# Nanobody design against a YokE-like PH domain-containing protein from Paracholeplasma

Target sequence: MKVNELIDQIKQTSDYSGNKPTYIGILPNDGGIINTFPQAILTFDETTFNVYLFDGLIRLKYAGENYRFSFSDLREIELGKYNFKERYIKLVFSDTRFIAFNYRLKVKDFDVQKENIEAFIDKLEQISTSSN

Starting nanobody, numbered sequentially like the target: QVQLVESGGGLVQAGGSLRLSCAASGFTFSIYETAWYRQAPGKEREWVAAIGTLFGSTKYADSVKGRFTISRDNAKNTVYLQMNSLKPEDTAVYYCYVETRGDYWGQGTQVTVSA

The two are predicted to dock like this:
């Protein structure tokens, strides 16, 4: 499975928006907005970020399930280590719901992964420091 | 220039207590999970505890649950490890750790627990 093929599936619809796609894995934790473990693509722009969910295990398929969130709705941000090779981001919104996901810095045949997720983290850091 | 500076280590008798501190700078401390690791002589460095940014977001290795408490003070950019009921097997160099763009470790602080 190649990440660029997943991005292409979304782009064959009218759903795709934002920039700097990143391959992520959803973590439902206890009570997250998304309560299963789908693989997903993350994009963002100045005001929003988008999560596009994929069905399946062997051949991932985009069937139209996506979420759009506003950065202005974030109340809490947590970045950390998920396991030996993966890191996590947890985002809690003003209504107390949350989304969490893991990611790797390197993904086979997707060279922009590190650059793109680091840009997303830069945006999160800007939001955190500007609230002072 | 991420920096982590541990303090509070020392020599203590079994059953005693110590409080470790880790002062952080050079990154946005308030949004990153921070952890303590330890390394005993001749052993691999092992994870001890971690704290996220949310209430109730603490995690502990089984060997320290109920005895150690991790906490943080975002106003002081500091994470703490309160170590109670210390045992000789807790003897190790204790390291503060954060993973931002890279892996960052403090210099370590020695904890020695005598029988």
């Amino acid at each position: 499975m190649k990440v660029n093929e997943l991005i292409d599936q979304i782009k064959q619809t009218s759903d795709y928006s934002g920039n700097k796609p990143t391959y992520i894995g959803i973590l439902p934790n206890d009570g997250g907005i998304i309560n299963t473990f789908p693989q997903a693509i993350l994009t963002f722009d100045e005001t929003t970020f988008n999560v596009y969910l994929f069905d399946g295990l062997i051949r991932l398929k985009y069937a139209g399930e996506n979420y759009r969130f506003s950065f202005s709705d974030l109340r809490e941000i947590e970045l950390g280590k998920y396991n030996f090779k993966e890191r996590y981001i947890k985002l809690v919104f003003s209504d107390t719901r949350f989304i969490a996901f893991n990611y790797r810095l390197k993904v086979k045949d997707f060279d922009v992964q590190k650059e793109n997720i680091e840009a997303f983290i830069d945006k999160l850091e800007q939001i955190s420091t500007s609230s002072n | 220039q991420v920096q982590l500076v541990e303090s509070g280590g020392g020599l203590v008798q079994a059953g005693g207590s110590l409080r470790l501190s880790c002062a952080a700078s050079g990154f946005t401390f308030s949004i990153y999970e921070t952890a303590w690791y330890r390394q005993a002589p001749g052993k691999e460095r092992e994870w001890v505890a971690a704290i996220g940014t949310l209430f109730g977001s603490t995690k502990y290795a089984d060997s320290v649950k109920g005895r150690f408490t991790i906490s943080r003070d975002n106003a002081k950019n500091t994470v703490y490890l309160q170590m109670n009921s210390l045992k000789p097997e807790d003897t190790a160099v204790y390291y503060c750790y954060v993973e931002t763009r890279g892996d960052y470790w403090g210099q370590g602080t020695q904890v020695t627990v005598s029988a």

All structures and outcomes here were computed, with the predicted interface as the basis for comparison, and none was measured.

## 1. Position 31

Swapping in tyrosine in place of the binder's Ile31 gave a far weaker predicted binder. In CDR1, Ile31 had rested against the target's Ile77, Leu79 and Glu125 and paired its backbone with Leu79. The mutant could not be placed reliably, perhaps because the ring was too large for this niche between strand and helix.

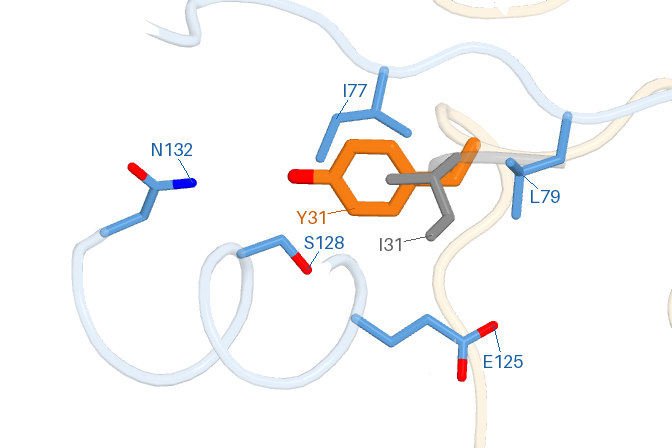
Tyrosine (orange) in place of Ile31 (gray), with the target's Ile77, Leu79 and Glu125 in blue. These views use one predicted model apiece and draw its polar contacts as dashes; the discussion ignores those that don't recur across predictions.

## 2. Position 52

When arginine was put in place of the binder's Gly52, predicted binding dropped sharply. This CDR2 glycine had just grazed the target's Glu78, and the mutant had no dependable binding geometry. Lack of room may have outweighed any attraction between the charges.

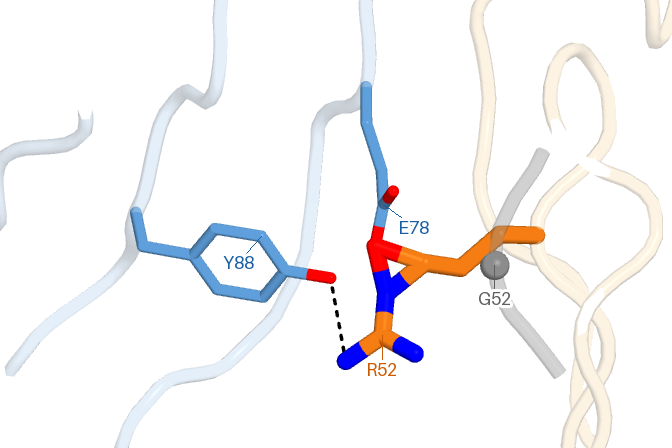
Arginine in place of Gly52, with the target's Glu78 and Tyr88.

## 3. Position 57

The mutant with tyrosine in place of Ser57 lost predicted affinity. The CDR2 serine had made only glancing contact with the target's Glu78, yet the swap left the docking uncertain. So light a contact did not explain the loss.

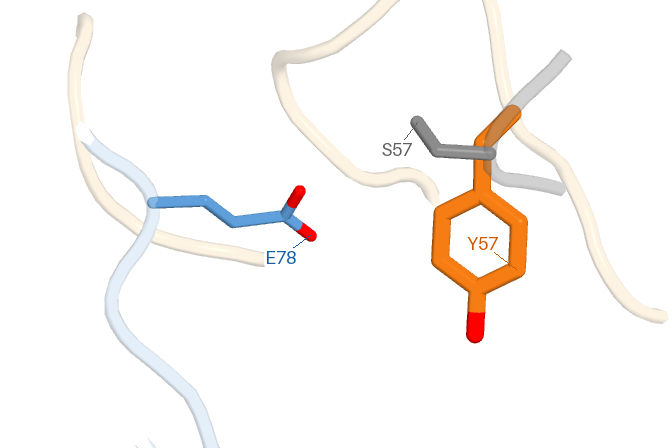
Tyrosine in place of Ser57, beside the target's Glu78.

## 4. Positions 53 and 100

With serine in place of Thr53 and arginine in place of Thr100, the binder came out stronger in prediction and became the running best. Ser53 kept the hydrogen bonds to the target's Ile77 backbone and Glu78. In CDR3, Arg100 formed a salt bridge with the target's Glu125, replacing a backbone hydrogen bond to its Arg87. The binder's Arg101 gave up its own bridge to Glu125 and bonded to the target's Glu118 backbone. Extra positive charge plausibly suited this acidic helix, though neither swap was isolated.

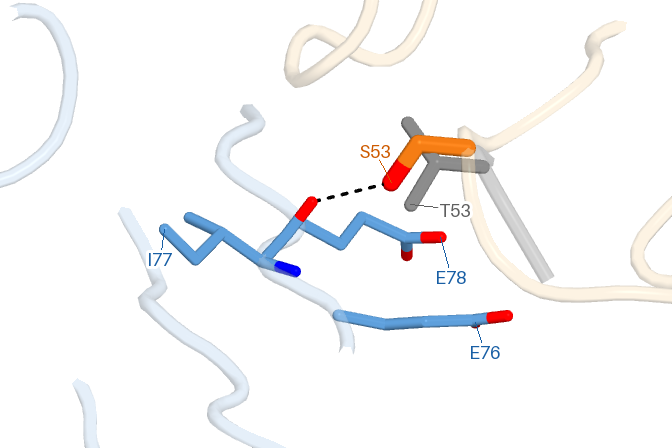
Serine in place of Thr53, with the target's Glu76, Ile77 and Glu78.

## 5. Positions 32 and 53

Once alanine stood in place of Tyr32 and arginine in place of Ser53, predicted binding fell steeply, and no trustworthy complex emerged. The binder's Tyr32 had lain against the target's Leu79 and Glu125, hydrogen-bonding to the latter. Alanine lacked that reach, while arginine may have crowded the target strand that Ser53 had bonded to. Either could have been responsible.

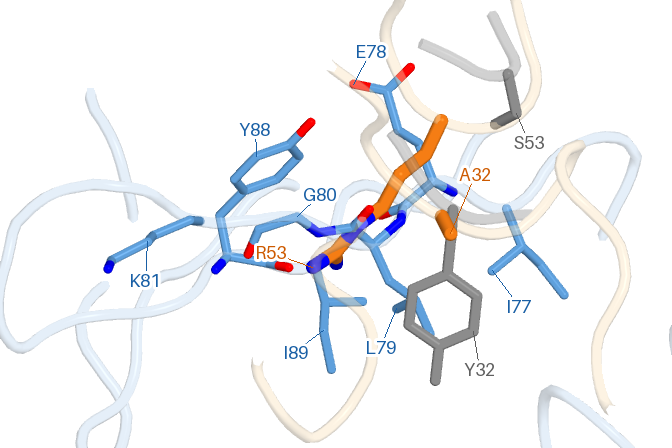
Alanine in place of Tyr32 and arginine in place of Ser53, overlaid on the earlier pose near the target's Ile77, Glu78 and Leu79.

## 6. Positions 53 and 100

The mutant with asparagine in place of Ser53 and threonine in place of Arg100 lost much of its predicted affinity and had no reliable placement. Threonine could not supply the salt bridge to the target's Glu125, but the starting design had docked with Thr100. That cast suspicion on asparagine, which may have fitted the target's Ile77 backbone less well than a short hydroxyl side chain.

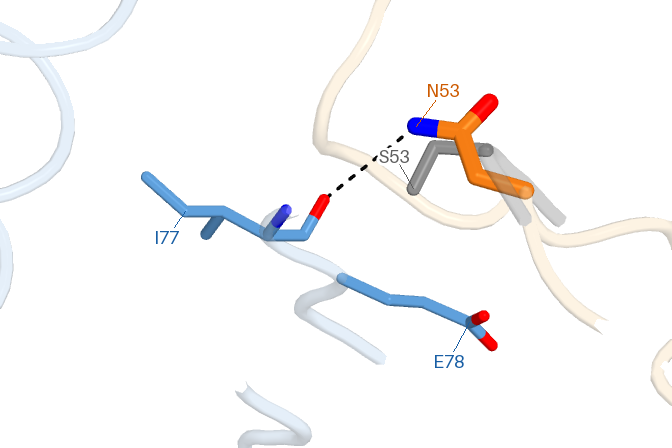
Asparagine in place of Ser53, with the target's Ile77 and Glu78.

## 7. Positions 54 and 99

Swapping in isoleucine in place of Leu54 and aspartate in place of Glu99 produced a stronger predicted binder, the new running best. Ile54 still lay across the target's Glu76, Glu78 and Lys90, and added the hydrophobic Val92. The shorter Asp99 retained the salt bridge to the target's Arg87. The binder's Arg101 regained its bridge to Glu125 and lost its backbone bond to Glu118. A closer fit may have helped, but the credit could not be divided.

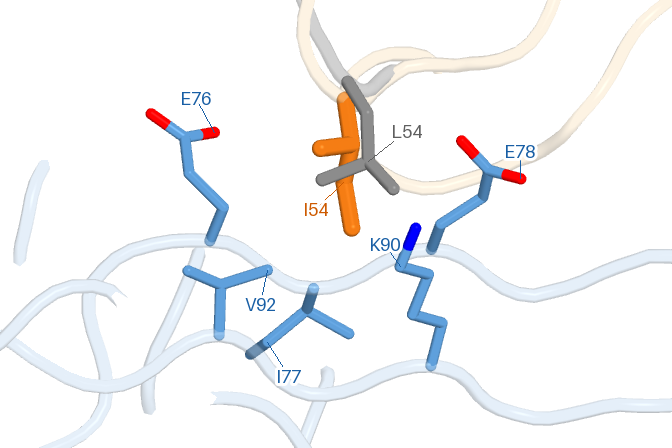
Isoleucine in place of Leu54, with the target's Glu76, Glu78, Lys90 and Val92.

## 8. Position 103

When phenylalanine was put in place of the binder's Asp103, predicted binding went down. The CDR3 aspartate had formed a salt bridge with the target's Lys81, whereas the ring only brushed Lys81 and Arg87. This basic patch seemed to prefer a negative partner.

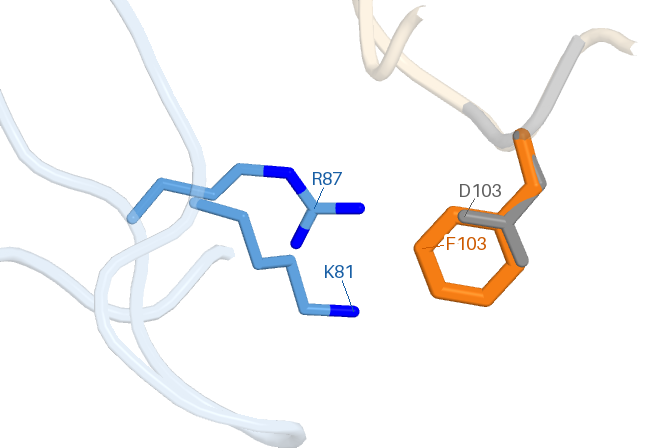
Phenylalanine in place of Asp103, with the target's Lys81 and Arg87.

## 9. Position 55

The mutant with asparagine in place of Phe55 gained predicted affinity and became the running best. The CDR2 phenylalanine had no lasting contact with the target, and asparagine only skimmed the target's Glu76. The contacts explained little, though a polar residue may have suited this acidic edge better than an unused ring.

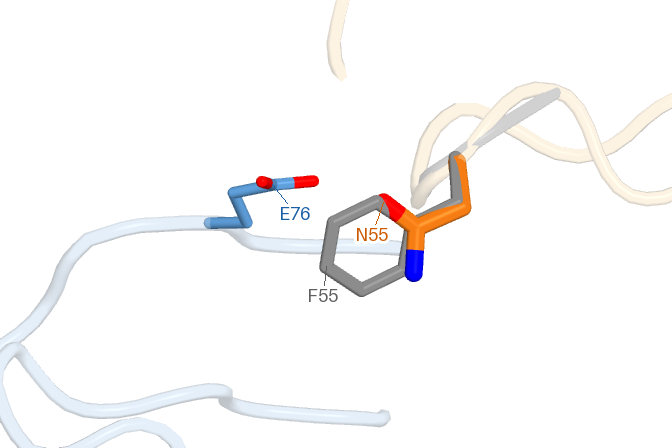
Asparagine in place of Phe55, near the target's Glu76.

## 10. Positions 55 and 101

With serine in place of Asn55 and glycine in place of Arg101, the binder ended up far weaker in prediction. Ser55 grazed the target's Glu76 as before, but Gly101 lost arginine's contact with Glu118 and its salt bridges to Asp122 and Glu125. The binder's Ser57 gained a hydrogen bond to the target's Glu78, while its Ile54 left Ile77. Losing the charged link to the helix was the likelier cause.

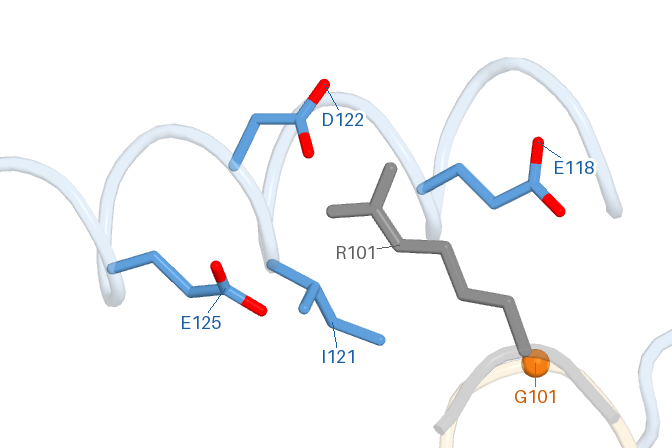
Glycine in place of Arg101, with the target's Glu118, Asp122 and Glu125.

## 11. Position 28

When isoleucine was put in place of the binder's Thr28, predicted binding stayed about flat, and the running best was retained. Both branched side chains leaned on the target's Glu125, suggesting that this CDR1 position needed no hydroxyl. A new contact between the binder's Ile31 and the target's Ser128 brought no clear benefit.

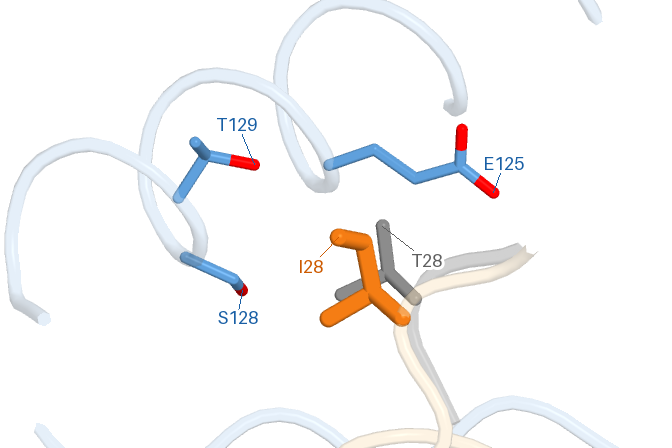
Isoleucine in place of Thr28, with the target's Glu125, Ser128 and Thr129.

## 12. Positions 31, 32 and 99

The mutant with valine in place of Ile31, glutamate in place of Tyr32 and phenylalanine in place of Asp99 lost predicted affinity heavily, and its position on the target was uncertain. Valine offered less bulk against the target's Ile77 and Leu79, glutamate risked repelling its Glu125, and phenylalanine could not form a salt bridge with its Arg87. Any of these might have contributed.

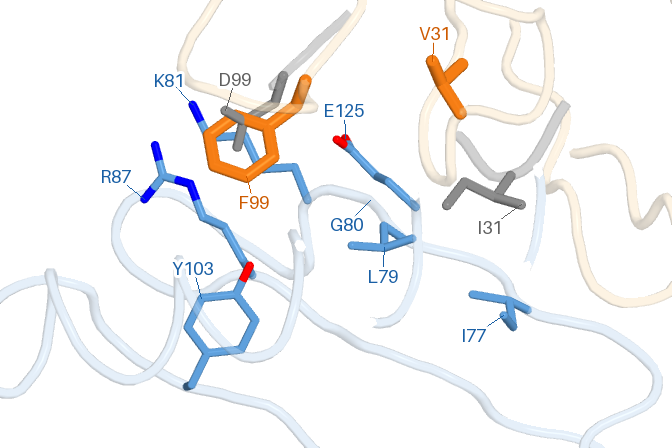
Valine in place of Ile31 and phenylalanine in place of Asp99, overlaid on the earlier pose near the target's Ile77, Leu79 and Arg87.

## 13. Position 28

Swapping in arginine in place of the binder's Thr28 gave a weaker predicted binder. Threonine had sat against the target's Glu125, but arginine formed no salt bridge there and only grazed Thr129. A compact side chain apparently fitted this part of the helix better.

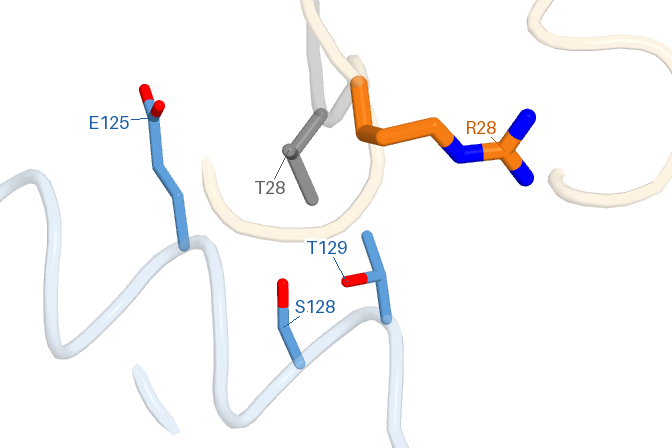
Arginine in place of Thr28, with the target's Glu125, Ser128 and Thr129.

## 14. Positions 28, 53 and 101

With isoleucine in place of Thr28, threonine in place of Ser53 and lysine in place of Arg101, predicted binding went up, and this mutant became the running best. Ile28 and Thr53 preserved their predecessors' contacts. Lys101 stayed against the target's Glu118 and bridged to Asp122, leaving the Glu125 salt bridge to the binder's Arg100. The binder's Glu33 gained contact with the target's Gly80 and a hydrogen bond to Tyr88, while Ile54 lost touch with Ile77. Ile28 alone had made little difference, so the gain probably involved the other swaps or the combination.

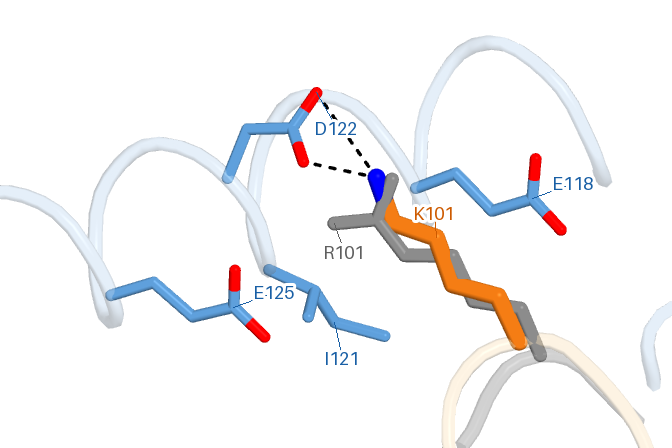
Lysine in place of Arg101, with the target's Glu118, Asp122 and Glu125.

## 15. Positions 32 and 57

The mutant with leucine in place of Tyr32 and aspartate in place of Ser57 lost a great deal of predicted affinity and did not dock convincingly. Leucine could not reproduce tyrosine's hydrogen bond to the target's Glu125, and aspartate brought negative charge near its Glu78. Both were plausible causes.

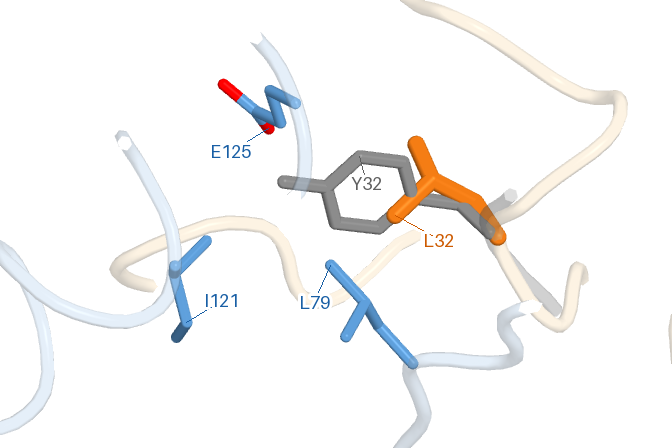
Leucine in place of Tyr32, with the target's Leu79, Ile121 and Glu125.

## 16. Position 33

Swapping in isoleucine in place of the binder's Glu33 left it weaker in prediction. This CDR1 residue kept its backbone pairing with the target's Leu79 but lost the hydrogen bonds to the Lys81 backbone and Tyr88. Isoleucine touched more of the target, from Glu78 through Tyr82, and the binder's Trp47, Ala50 and Lys59 reached Tyr82 or Asn83, although Ile28 left Glu125. The broader contact apparently did not make up for the polar bonds.

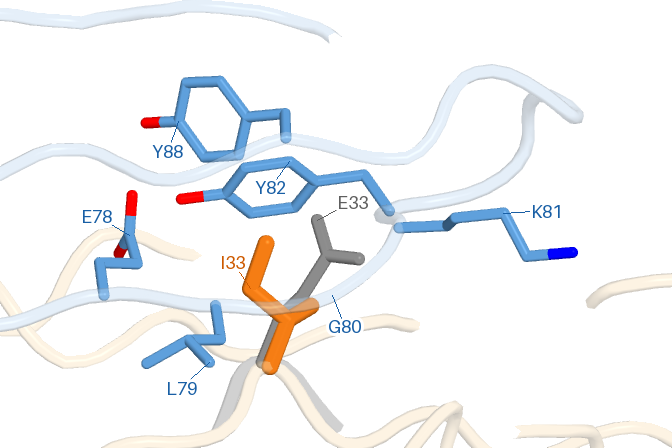
Isoleucine in place of Glu33, with the target's Leu79, Lys81, Tyr82 and Tyr88.

## 17. Position 28

When arginine was put in place of the binder's Ile28, predicted binding declined. Arginine again traded contact with the target's Glu125 for a light touch on Thr129. The binder's Glu33 also lost its contact with Gly80 and its hydrogen bonds to Lys81 and Tyr88, suggesting a disturbance further along CDR1.

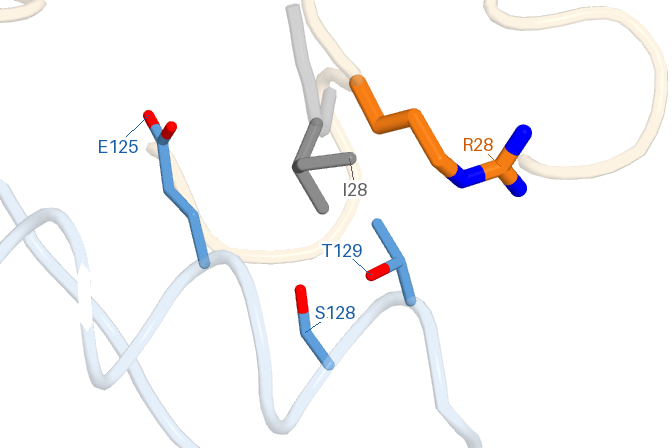
Arginine in place of Ile28, with the target's Glu125, Ser128 and Thr129.

## 18. Position 97

The mutant with tryptophan in place of Tyr97 lost predicted affinity. The larger CDR3 ring pressed against the target's Lys81, which tyrosine had only brushed, but the binder's Glu33 lost its contacts with the target's Gly80 and Tyr88. The added bulk may have displaced a more valuable interaction.

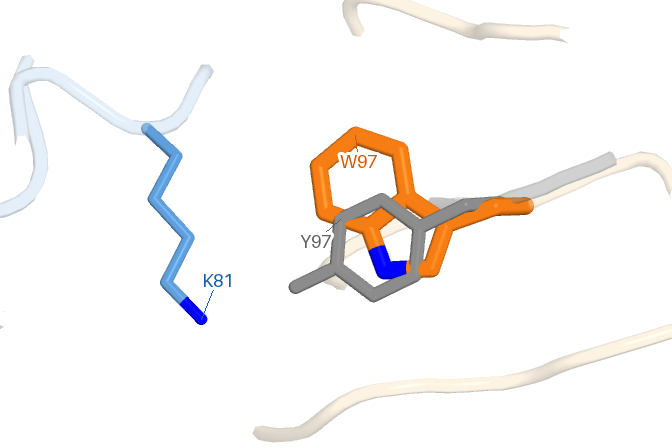
Tryptophan in place of Tyr97, beside the target's Lys81.

## The overall best and what the predictions favored

Mutant 14 was the overall best, with a confidently modelled interface and far stronger predicted binding than the start. It carried the new residues Ile28, Ile54, Asn55, Asp99, Arg100 and Lys101, with Thr53 restored.

Final sequence: QVQLVESGGGLVQAGGSLRLSCAASGFIFSIYETAWYRQAPGKEREWVAAIGTINGSTKYADSVKGRFTISRDNAKNTVYLQMNSLKPEDTAVYYCYVDRKGDYWGQGTQVTVSA

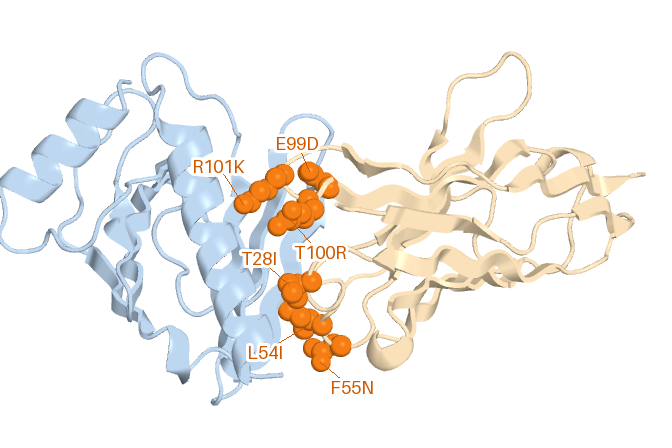
The final complex, with the target in pale blue, the binder in pale orange and side chains that differ from the start as orange spheres.

Along the target's strand from Glu76 to Lys81, the predictions favored backbone pairing with Leu79 through the binder's Ile31 and Glu33, with the glutamate side chain bonding to Lys81 and Tyr88. They also favored a small hydroxyl residue at binder position 53, an aliphatic one at 54 reaching the target's Val92, and asparagine over phenylalanine at 55.

On the target's acidic helix, they favored positive side chains at binder positions 100 and 101, facing Glu125 and Asp122, and a compact branched residue at 28. Tyr32 linked helix and strand, and every mutant lacking it fared badly, though each carried other swaps. The target's basic Arg87 and Lys81 were best met by acidic residues at binder positions 99 and 103.

The predictions argued against large side chains at binder positions 31, 52 and 57, arginine at 28, tryptophan at 97, and trading the polar bonds at 33 or 103 for hydrophobic contact.